The target is an HPr family phosphocarrier protein from bacteria.

Target sequence: MKAKGQFTIKNELGLHFRAAAMVVRTLADFRAKVSISNGSTVADARSVLDLMTLAAAPGTKVTVEAEGDDAREAVEALGALIDRNFAE

Starting nanobody sequence: QVQLVETGGGLVQAGGSLRLSCAASGRDFEVYIMAWFRQAPGTEREFVALIDSDGDTDYADSVKGRFVISRDNDKNMAYLQMNSLKSEDTAIYYCGAPRYYYEDLIRRRDEYKYWGQGTQVTVSS

In silico complex, binder last:
Amino acid sequence: MKAKGQFTIKNELGLHFRAAAMVVRTLADFRAKVSISNGSTVADARSVLDLMTLAAAPGTKVTVEAEGDDAREAVEALGALIDRNFAE
Amino acid sequence: QVQLVETGGGLVQAGGSLRLSCAASGRDFEVYIMAWFRQAPGTEREFVALIDSDGDTDYADSVKGRFVISRDNDKNMAYLQMNSLKSEDTAIYYCGAPRYYYEDLIRRRDEYKYWGQGTQVTVSS
């Protein structure tokens, strides 16, 4: 079962190294397979290097997709992280 | 939090047209799926149409070819243009938006967290 959510990146540095590490850390509590897309590039959300290939600057719309038993919860957790600007 | 307000309902003759509007307030309208549902007396709220953040649309079979959903992200509005109206289109129309959703379940009312108050559309013969 695939869960989905869309969000705007709004923190000043975008999806830079620390923000990507927080995504990976957040997903440590979940088992779902999670990806993040900027519309043209799809990144494995458990890989900091993959996430950085998105080059998601402030204003970038991203889609979070998850598959697994905790997929909706994983999307919700990442949405909350993005909505609070990666605690920046 | 998103707040939704529908307008544009009214009485219209069969074969006529009507445009519904959904005004959204809150952050990040451009990333939401916007959908219209409708509910006739004694029935469950049923899916009519949706438009995603990329502008891609989906329609219930009963309205396809007659209804057109659109959005204006600059004005935080979604619209439902209803053409060739029939008596079976009579219902309260609701706009809705999900927060997080299962893609295969996006036509289900239970995937939608935010709803407007509804606007009545009555099609007379």

All structures and outcomes here come from computation, and none has been measured.

## Variant 1: Leu105Met and Glu111Leu

In the binder's CDR3 (numbering is sequential along each chain), Leu105 rests against target Met1 and Glu111 forms a salt bridge with target Arg72. Swapping both is predicted to diminish binding, so the starting design remains the parent sequence, on which further swaps are made. No reliable pose emerges, though leucine cannot supply the charge that pairs with Arg72.

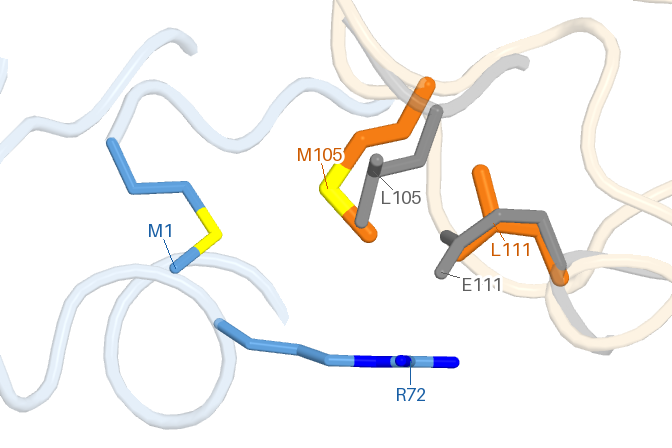
Leu105Met and Glu111Leu overlaid on the parent's pose, with old side chains gray, new ones orange, and target Met1 and Arg72 blue. Here and below, any dashes link polar atoms that lie close in one sampled model; the text counts only contacts that most of the models share.

## Variant 2: Val31Leu and Tyr101Phe

Val31 in CDR1 touches target Gln6, Phe7 and Lys61, while Tyr101 in CDR3 lies against target Lys4 and hydrogen bonds to it backbone to backbone. Predicted affinity falls. The binder's placement is uncertain, so contacts cannot show whether the added bulk or the missing hydroxyl is responsible.

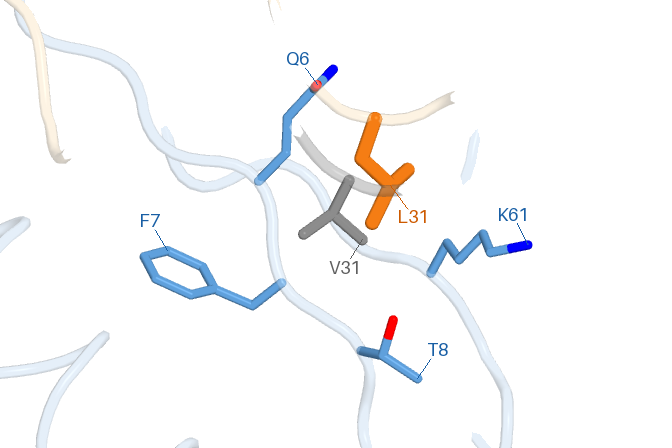
Val31Leu beside target Gln6, Phe7, Thr8 and Lys61.

## Variant 3: Glu30Leu and Tyr100His

Glu30 in CDR1 grazes target Thr8 and Lys61. Tyr100 in CDR3 contacts target Phe7, Val75 and Glu76, and its backbone hydrogen bonds to target Arg72. The variant scores below the parent sequence, with no dependable structure to explain why.

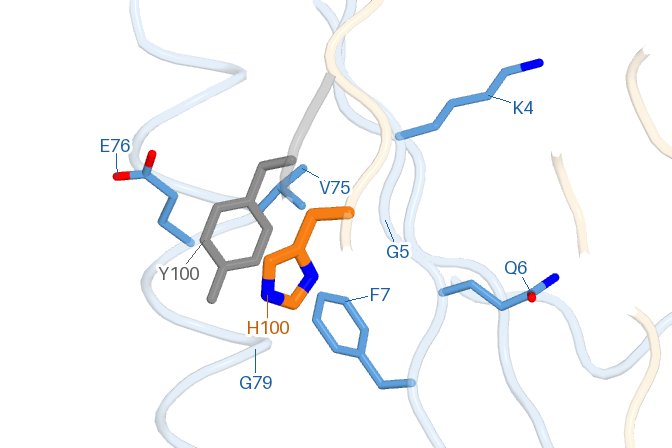
Tyr100His among target Phe7, Val75 and Glu76.

## Variant 4: Tyr100Val

This swap puts a small, branched side chain where the tyrosine meets strand residue Phe7 and helix residues Val75 and Glu76 of the target. Predicted affinity rises sharply, and the variant becomes the parent sequence. Val100 gives up Phe7 but fits against target Arg72, Val75 and Glu76, keeping the backbone hydrogen bond. A compact hydrophobic group probably suits this helix surface better than a ring.

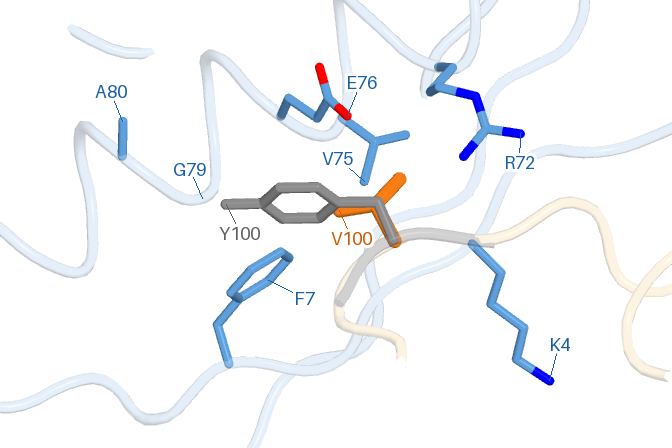
Tyr100Val with target Phe7, Arg72, Val75 and Glu76.

## Variant 5: Asp54Thr and Tyr101Glu

Asp54 in CDR2 makes a salt bridge with target Lys61, and Tyr101 runs alongside target Lys4. Together the swaps are expected to hurt badly. The complex cannot be modelled reliably; losing the bridge, the aromatic packing or both may be the cause.

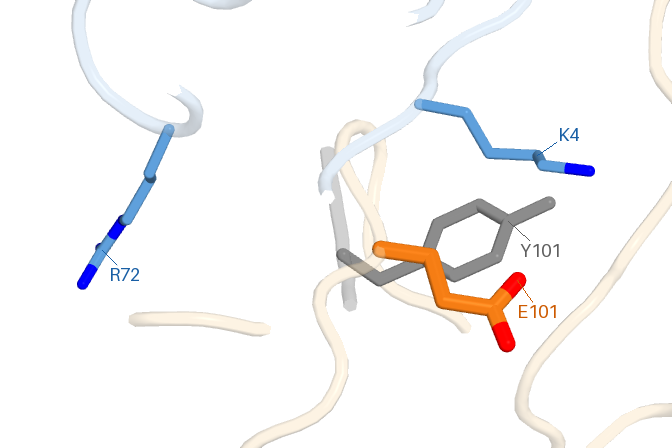
Tyr101Glu near target Lys4 and Arg72.

## Variant 6: Asp54Glu and Tyr102Lys

Asp54 pairs with target Lys61, while Tyr102 in CDR3 covers target Met1, Lys2, Ala3 and Arg72 and hydrogen bonds to the Arg72 backbone. This variant scores far below the parent sequence. Glu54 loses the salt bridge despite keeping its charge, and Lys102 brings a positive charge close to Arg72. Either the altered reach or the repulsion could account for the drop.

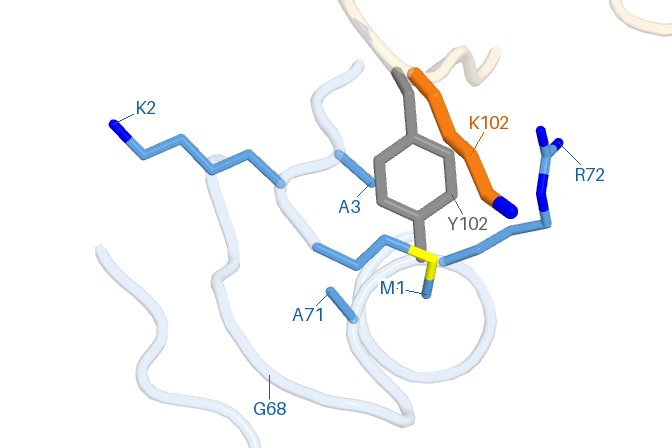
Tyr102Lys beside target Met1, Lys2, Ala3 and Arg72.

## Variant 7: Arg27Tyr and Leu105Arg

Arg27 in CDR1 only brushes target Asp83, and Leu105 touches target Met1. Predicted affinity is essentially unchanged, and the parent sequence stays. Tyr27 finds no steady partner, while Arg105 retains Met1 but approaches the like-charged target Arg72. The salt bridge to target Lys61 passes from binder Asp54 to Glu30, so gains and losses may cancel.

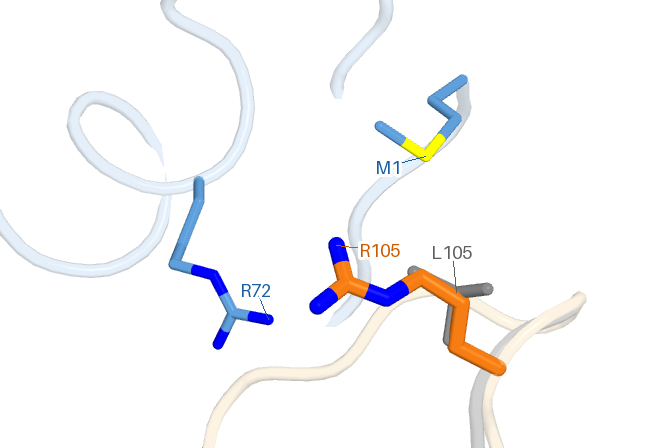
Leu105Arg with target Met1 and Arg72.

## Variant 8: Tyr101Trp and Tyr102Thr

These neighboring tyrosines cover the target from Met1 to Lys4, with Tyr102 also reaching target Arg72. The swaps are predicted to diminish binding greatly. Trp101 keeps the backbone pairing and adds target Gly5. Thr102 hydrogen bonds to Arg72 but leaves target Lys2 and Ala3, and binder Leu105 loses Met1. The reduced packing may matter, though the larger ring could also be at fault.

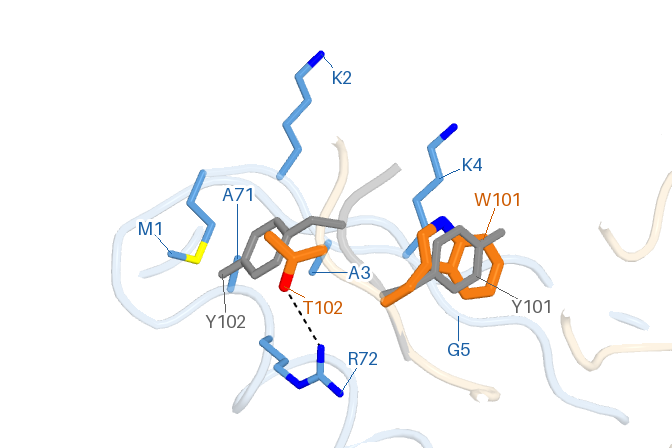
Tyr101Trp and Tyr102Thr along target Met1 to Gly5 and Arg72.

## Variant 9: Arg99Thr and Tyr101Phe

In the parent sequence, Arg99 of CDR3 lies on target Phe7 and forms a salt bridge with target Asp83; Tyr101 pairs with target Lys4. The combination is expected to hurt. Phe101 preserves the tyrosine's contacts, whereas Thr99 merely skims target Lys4 and Gly5. That points toward position 99, although Tyr101Phe also appears in the lower-scoring variant 2.

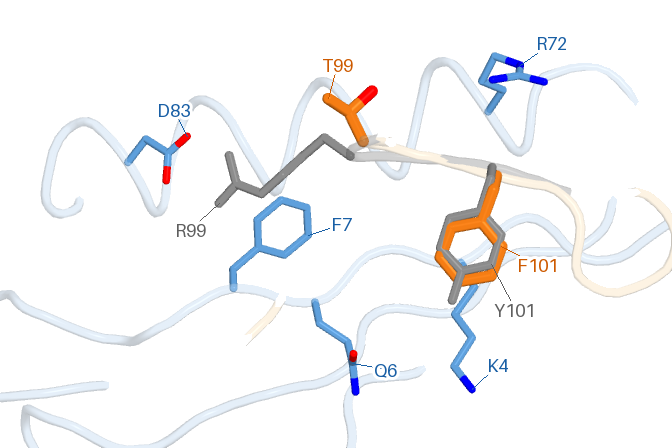
Arg99Thr and Tyr101Phe with target Lys4, Phe7 and Asp83.

## Variant 10: Asp110Glu

Asp110 in CDR3 has no lasting contact with the target. The variant scores about level with the parent sequence and is not kept. Glu110 has no steady partner either, which probably explains why its extra length matters little.

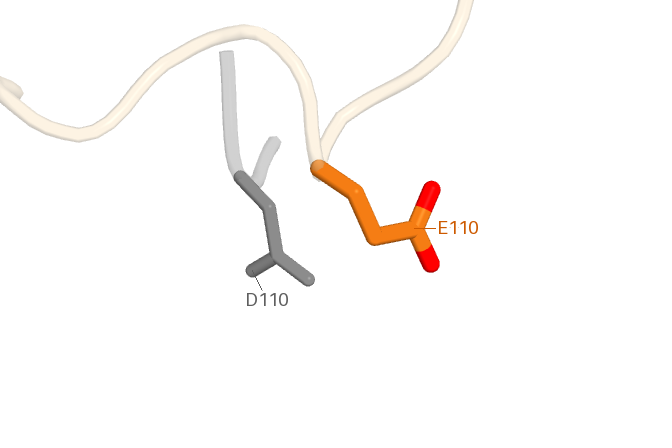
Asp110Glu, with no target residue near enough to draw.

## Variant 11: Glu111Leu

The binder glutamate that bridges to target Arg72 is now swapped alone. Predicted affinity falls steeply. Leu111 offers Arg72 only a backbone hydrogen bond, binder Val100 loses its own bond to that residue, and binder Val31 parts from target Lys61. This isolated swap suggests that the salt bridge anchors the loop.

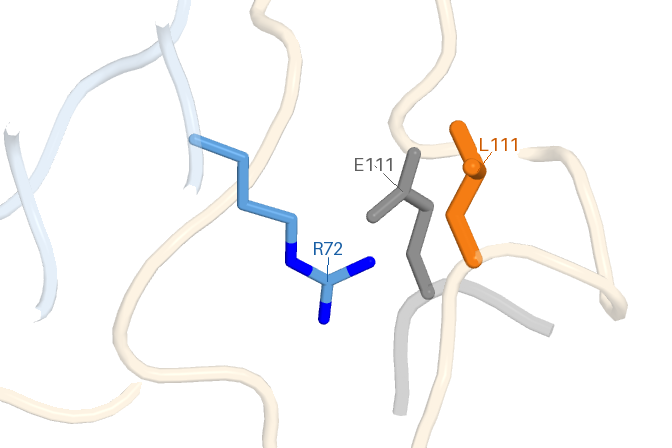
Glu111Leu next to target Arg72.

## Variant 12: Asp54Leu and Glu103Tyr

Asp54 forms a salt bridge with target Lys61. Glu103 in CDR3 forms one with target Lys4 and shares a backbone hydrogen bond with target Lys2. The result is a large drop in predicted affinity. Tyr103 lies against Lys2 and Lys4 and hydrogen bonds to target Glu65, but both bridges disappear. The pose also shifts, separating binder Asp28 from target Lys10, and the new packing apparently cannot replace the charge pairs.

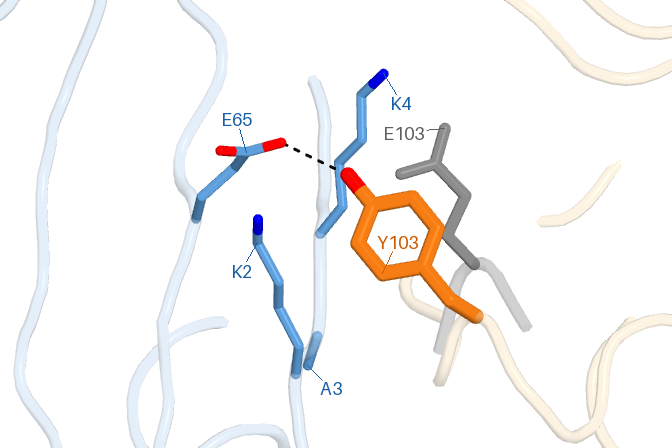
Glu103Tyr among target Lys2, Lys4 and Glu65.

## Variant 13: Arg99Pro and Tyr102Asp

Arg99 engages target Phe7 and Asp83, while Tyr102 spans target Met1 to Ala3 and Arg72. The pair is predicted to boost binding, and both swaps enter the parent sequence. Pro99 makes only glancing contact, and Asp102 sits against target Lys2. That lysine gains a salt bridge with binder Asp104 while losing its backbone bond to binder Glu103. A more acidic loop plausibly suits this basic patch, but neither swap is tested alone.

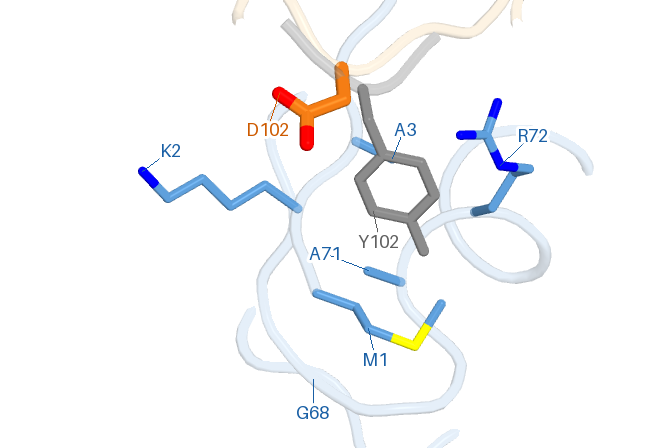
Tyr102Asp near target Met1, Lys2, Ala3 and Arg72.

## Variant 14: Ser53Thr

Ser53 in CDR2 hydrogen bonds to target Gln6 and Lys61. Adding a methyl group is expected neither to help nor to hurt, so serine stays. Thr53 trades those bonds for packing against Gln6. New hydrogen bonds from binder Asp28 to target Thr8 and from binder Tyr101 to Gln6 may compensate.

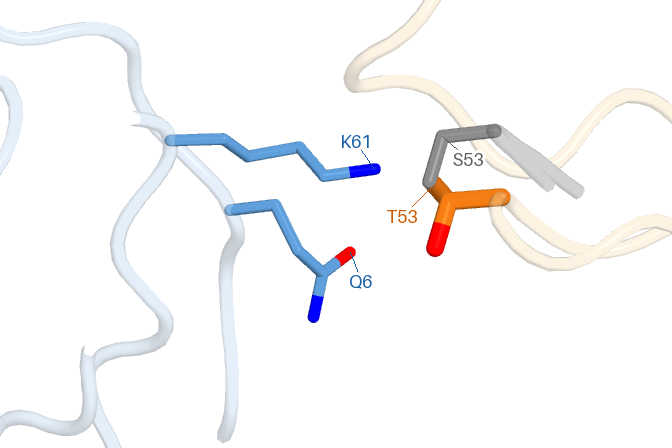
Ser53Thr beside target Gln6 and Lys61.

## Variant 15: Pro99Arg and Glu111Pro

Pro99 lightly touches the target strand from Lys4 to Phe7, and Glu111 pairs with target Arg72. The variant scores far below the parent sequence. Arg99 regains target Phe7 and Asp83, but Pro111 has no stable contact. Given variant 11, losing the Arg72 bridge is the likely cause, perhaps compounded by proline's constraint on the backbone.

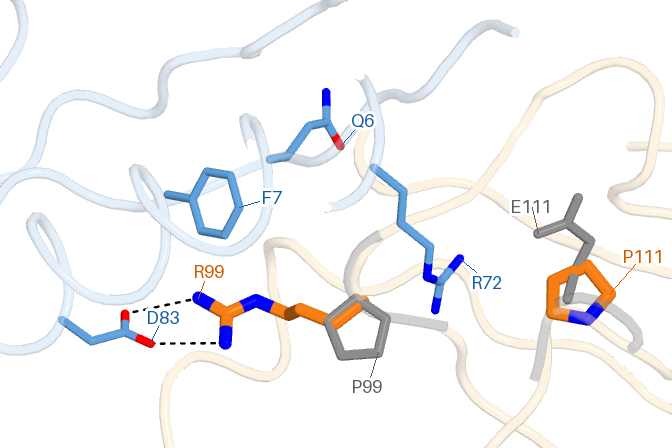
Pro99Arg and Glu111Pro with target Phe7, Arg72 and Asp83.

## Variant 16: Val31Glu and Pro99Arg

Val31 rests on target Gln6, Phe7 and Lys61, while Pro99 hardly engages the target. Predicted affinity rises, making this the parent sequence. Glu31 keeps Gln6 and Phe7 and adds a hydrogen bond to the backbone of target Thr8. Arg99 recovers its Phe7 packing and its bridge to target Asp83. Glu31 also lies near that aspartate, so the arginine may offset their repulsion, but the swaps' separate contributions are unknown.

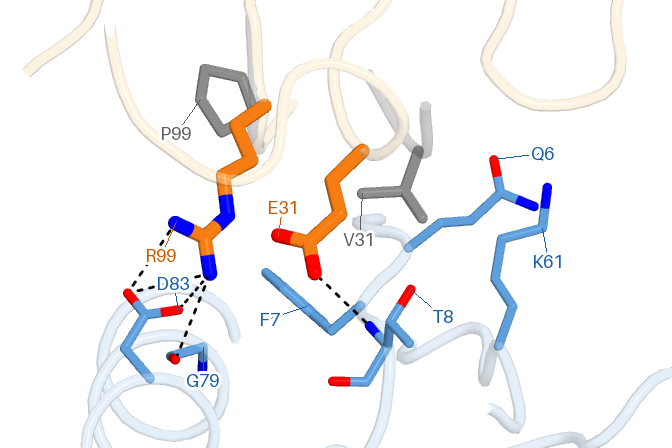
Val31Glu and Pro99Arg around target Gln6, Phe7, Thr8 and Asp83.

## Variant 17: Glu30Asp and Val100Met

Glu30 makes marginal contact with target Thr8 and Lys10, and Val100 sits on target Val75 and Glu76. These swaps are expected to hurt substantially. Asp30 remains peripheral, and Met100 touches target Arg72, Val75 and Glu76, so the contacts offer no clear explanation. Methionine may be too long or flexible for the site.

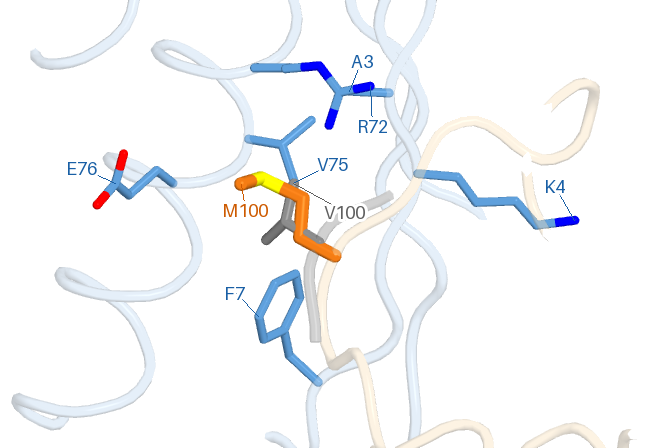
Val100Met against target Arg72, Val75 and Glu76.

## Variant 18: Val100Asn and Glu103Asp

Val100 meets the target helix at Val75 and Glu76, while Glu103 bridges to target Lys4. Predicted affinity falls a long way, and the parent sequence stands. With no trustworthy pose, the causes are conjecture: asparagine puts a polar group by a hydrophobic surface, and aspartate may be too short to reach the lysine.

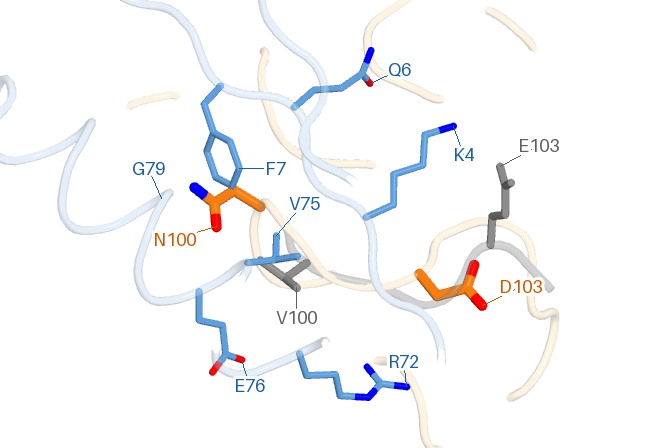
Val100Asn and Glu103Asp overlaid on the parent's pose, with target Lys4, Val75 and Glu76.

## The resulting design

Variant 16 is the best overall and scores far above the starting design, with a confidently predicted interface. It carries Val31Glu, Tyr100Val and Tyr102Asp, with position 99 back to its original arginine.

Final sequence: QVQLVETGGGLVQAGGSLRLSCAASGRDFEEYIMAWFRQAPGTEREFVALIDSDGDTDYADSVKGRFVISRDNDKNMAYLQMNSLKSEDTAIYYCGAPRVYDEDLIRRRDEYKYWGQGTQVTVSS

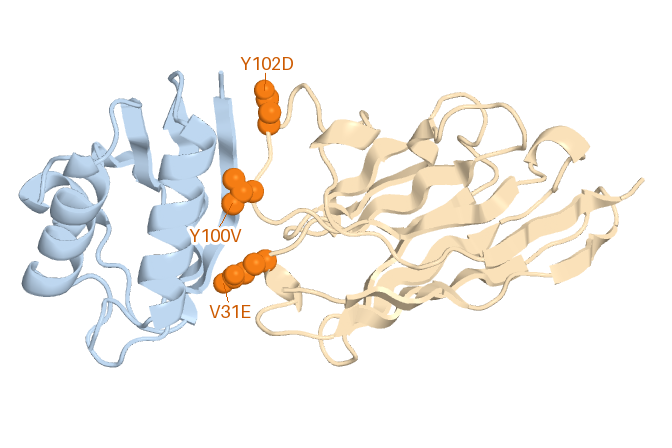
The final complex, with the target pale blue, the binder pale orange and side chains that differ from the start as orange spheres.

## What the predictions favor

CDR3 carries most of the modelled interface. The clearest preferences, each supported by a single swap, are a compact hydrophobic valine at binder position 100, against target Val75 and Glu76, and a glutamate at 111, paired with target Arg72.

Evidence from paired swaps is less direct, but it favors acidic binder residues facing the target's lysines: Asp102 and Asp104 at Lys2, Glu103 at Lys4, Asp28 at Lys10 and Asp54 at Lys61. The best design also uses Tyr101 to pair with the target strand at Lys4, and Glu31 and Arg99 to cover target Phe7 while reaching target Thr8 and Asp83, respectively. Conservative swaps at binder positions 53 and 110 make little predicted difference.

The predictions argue most directly against removing the binder's charge at 111 or keeping a bulky tyrosine at 100. More tentatively, they disfavor long or polar side chains at 100, replacing Tyr101, placing lysine at 102 beside target Arg72, and changing the acids at 54 and 103, even to ones that differ only in length.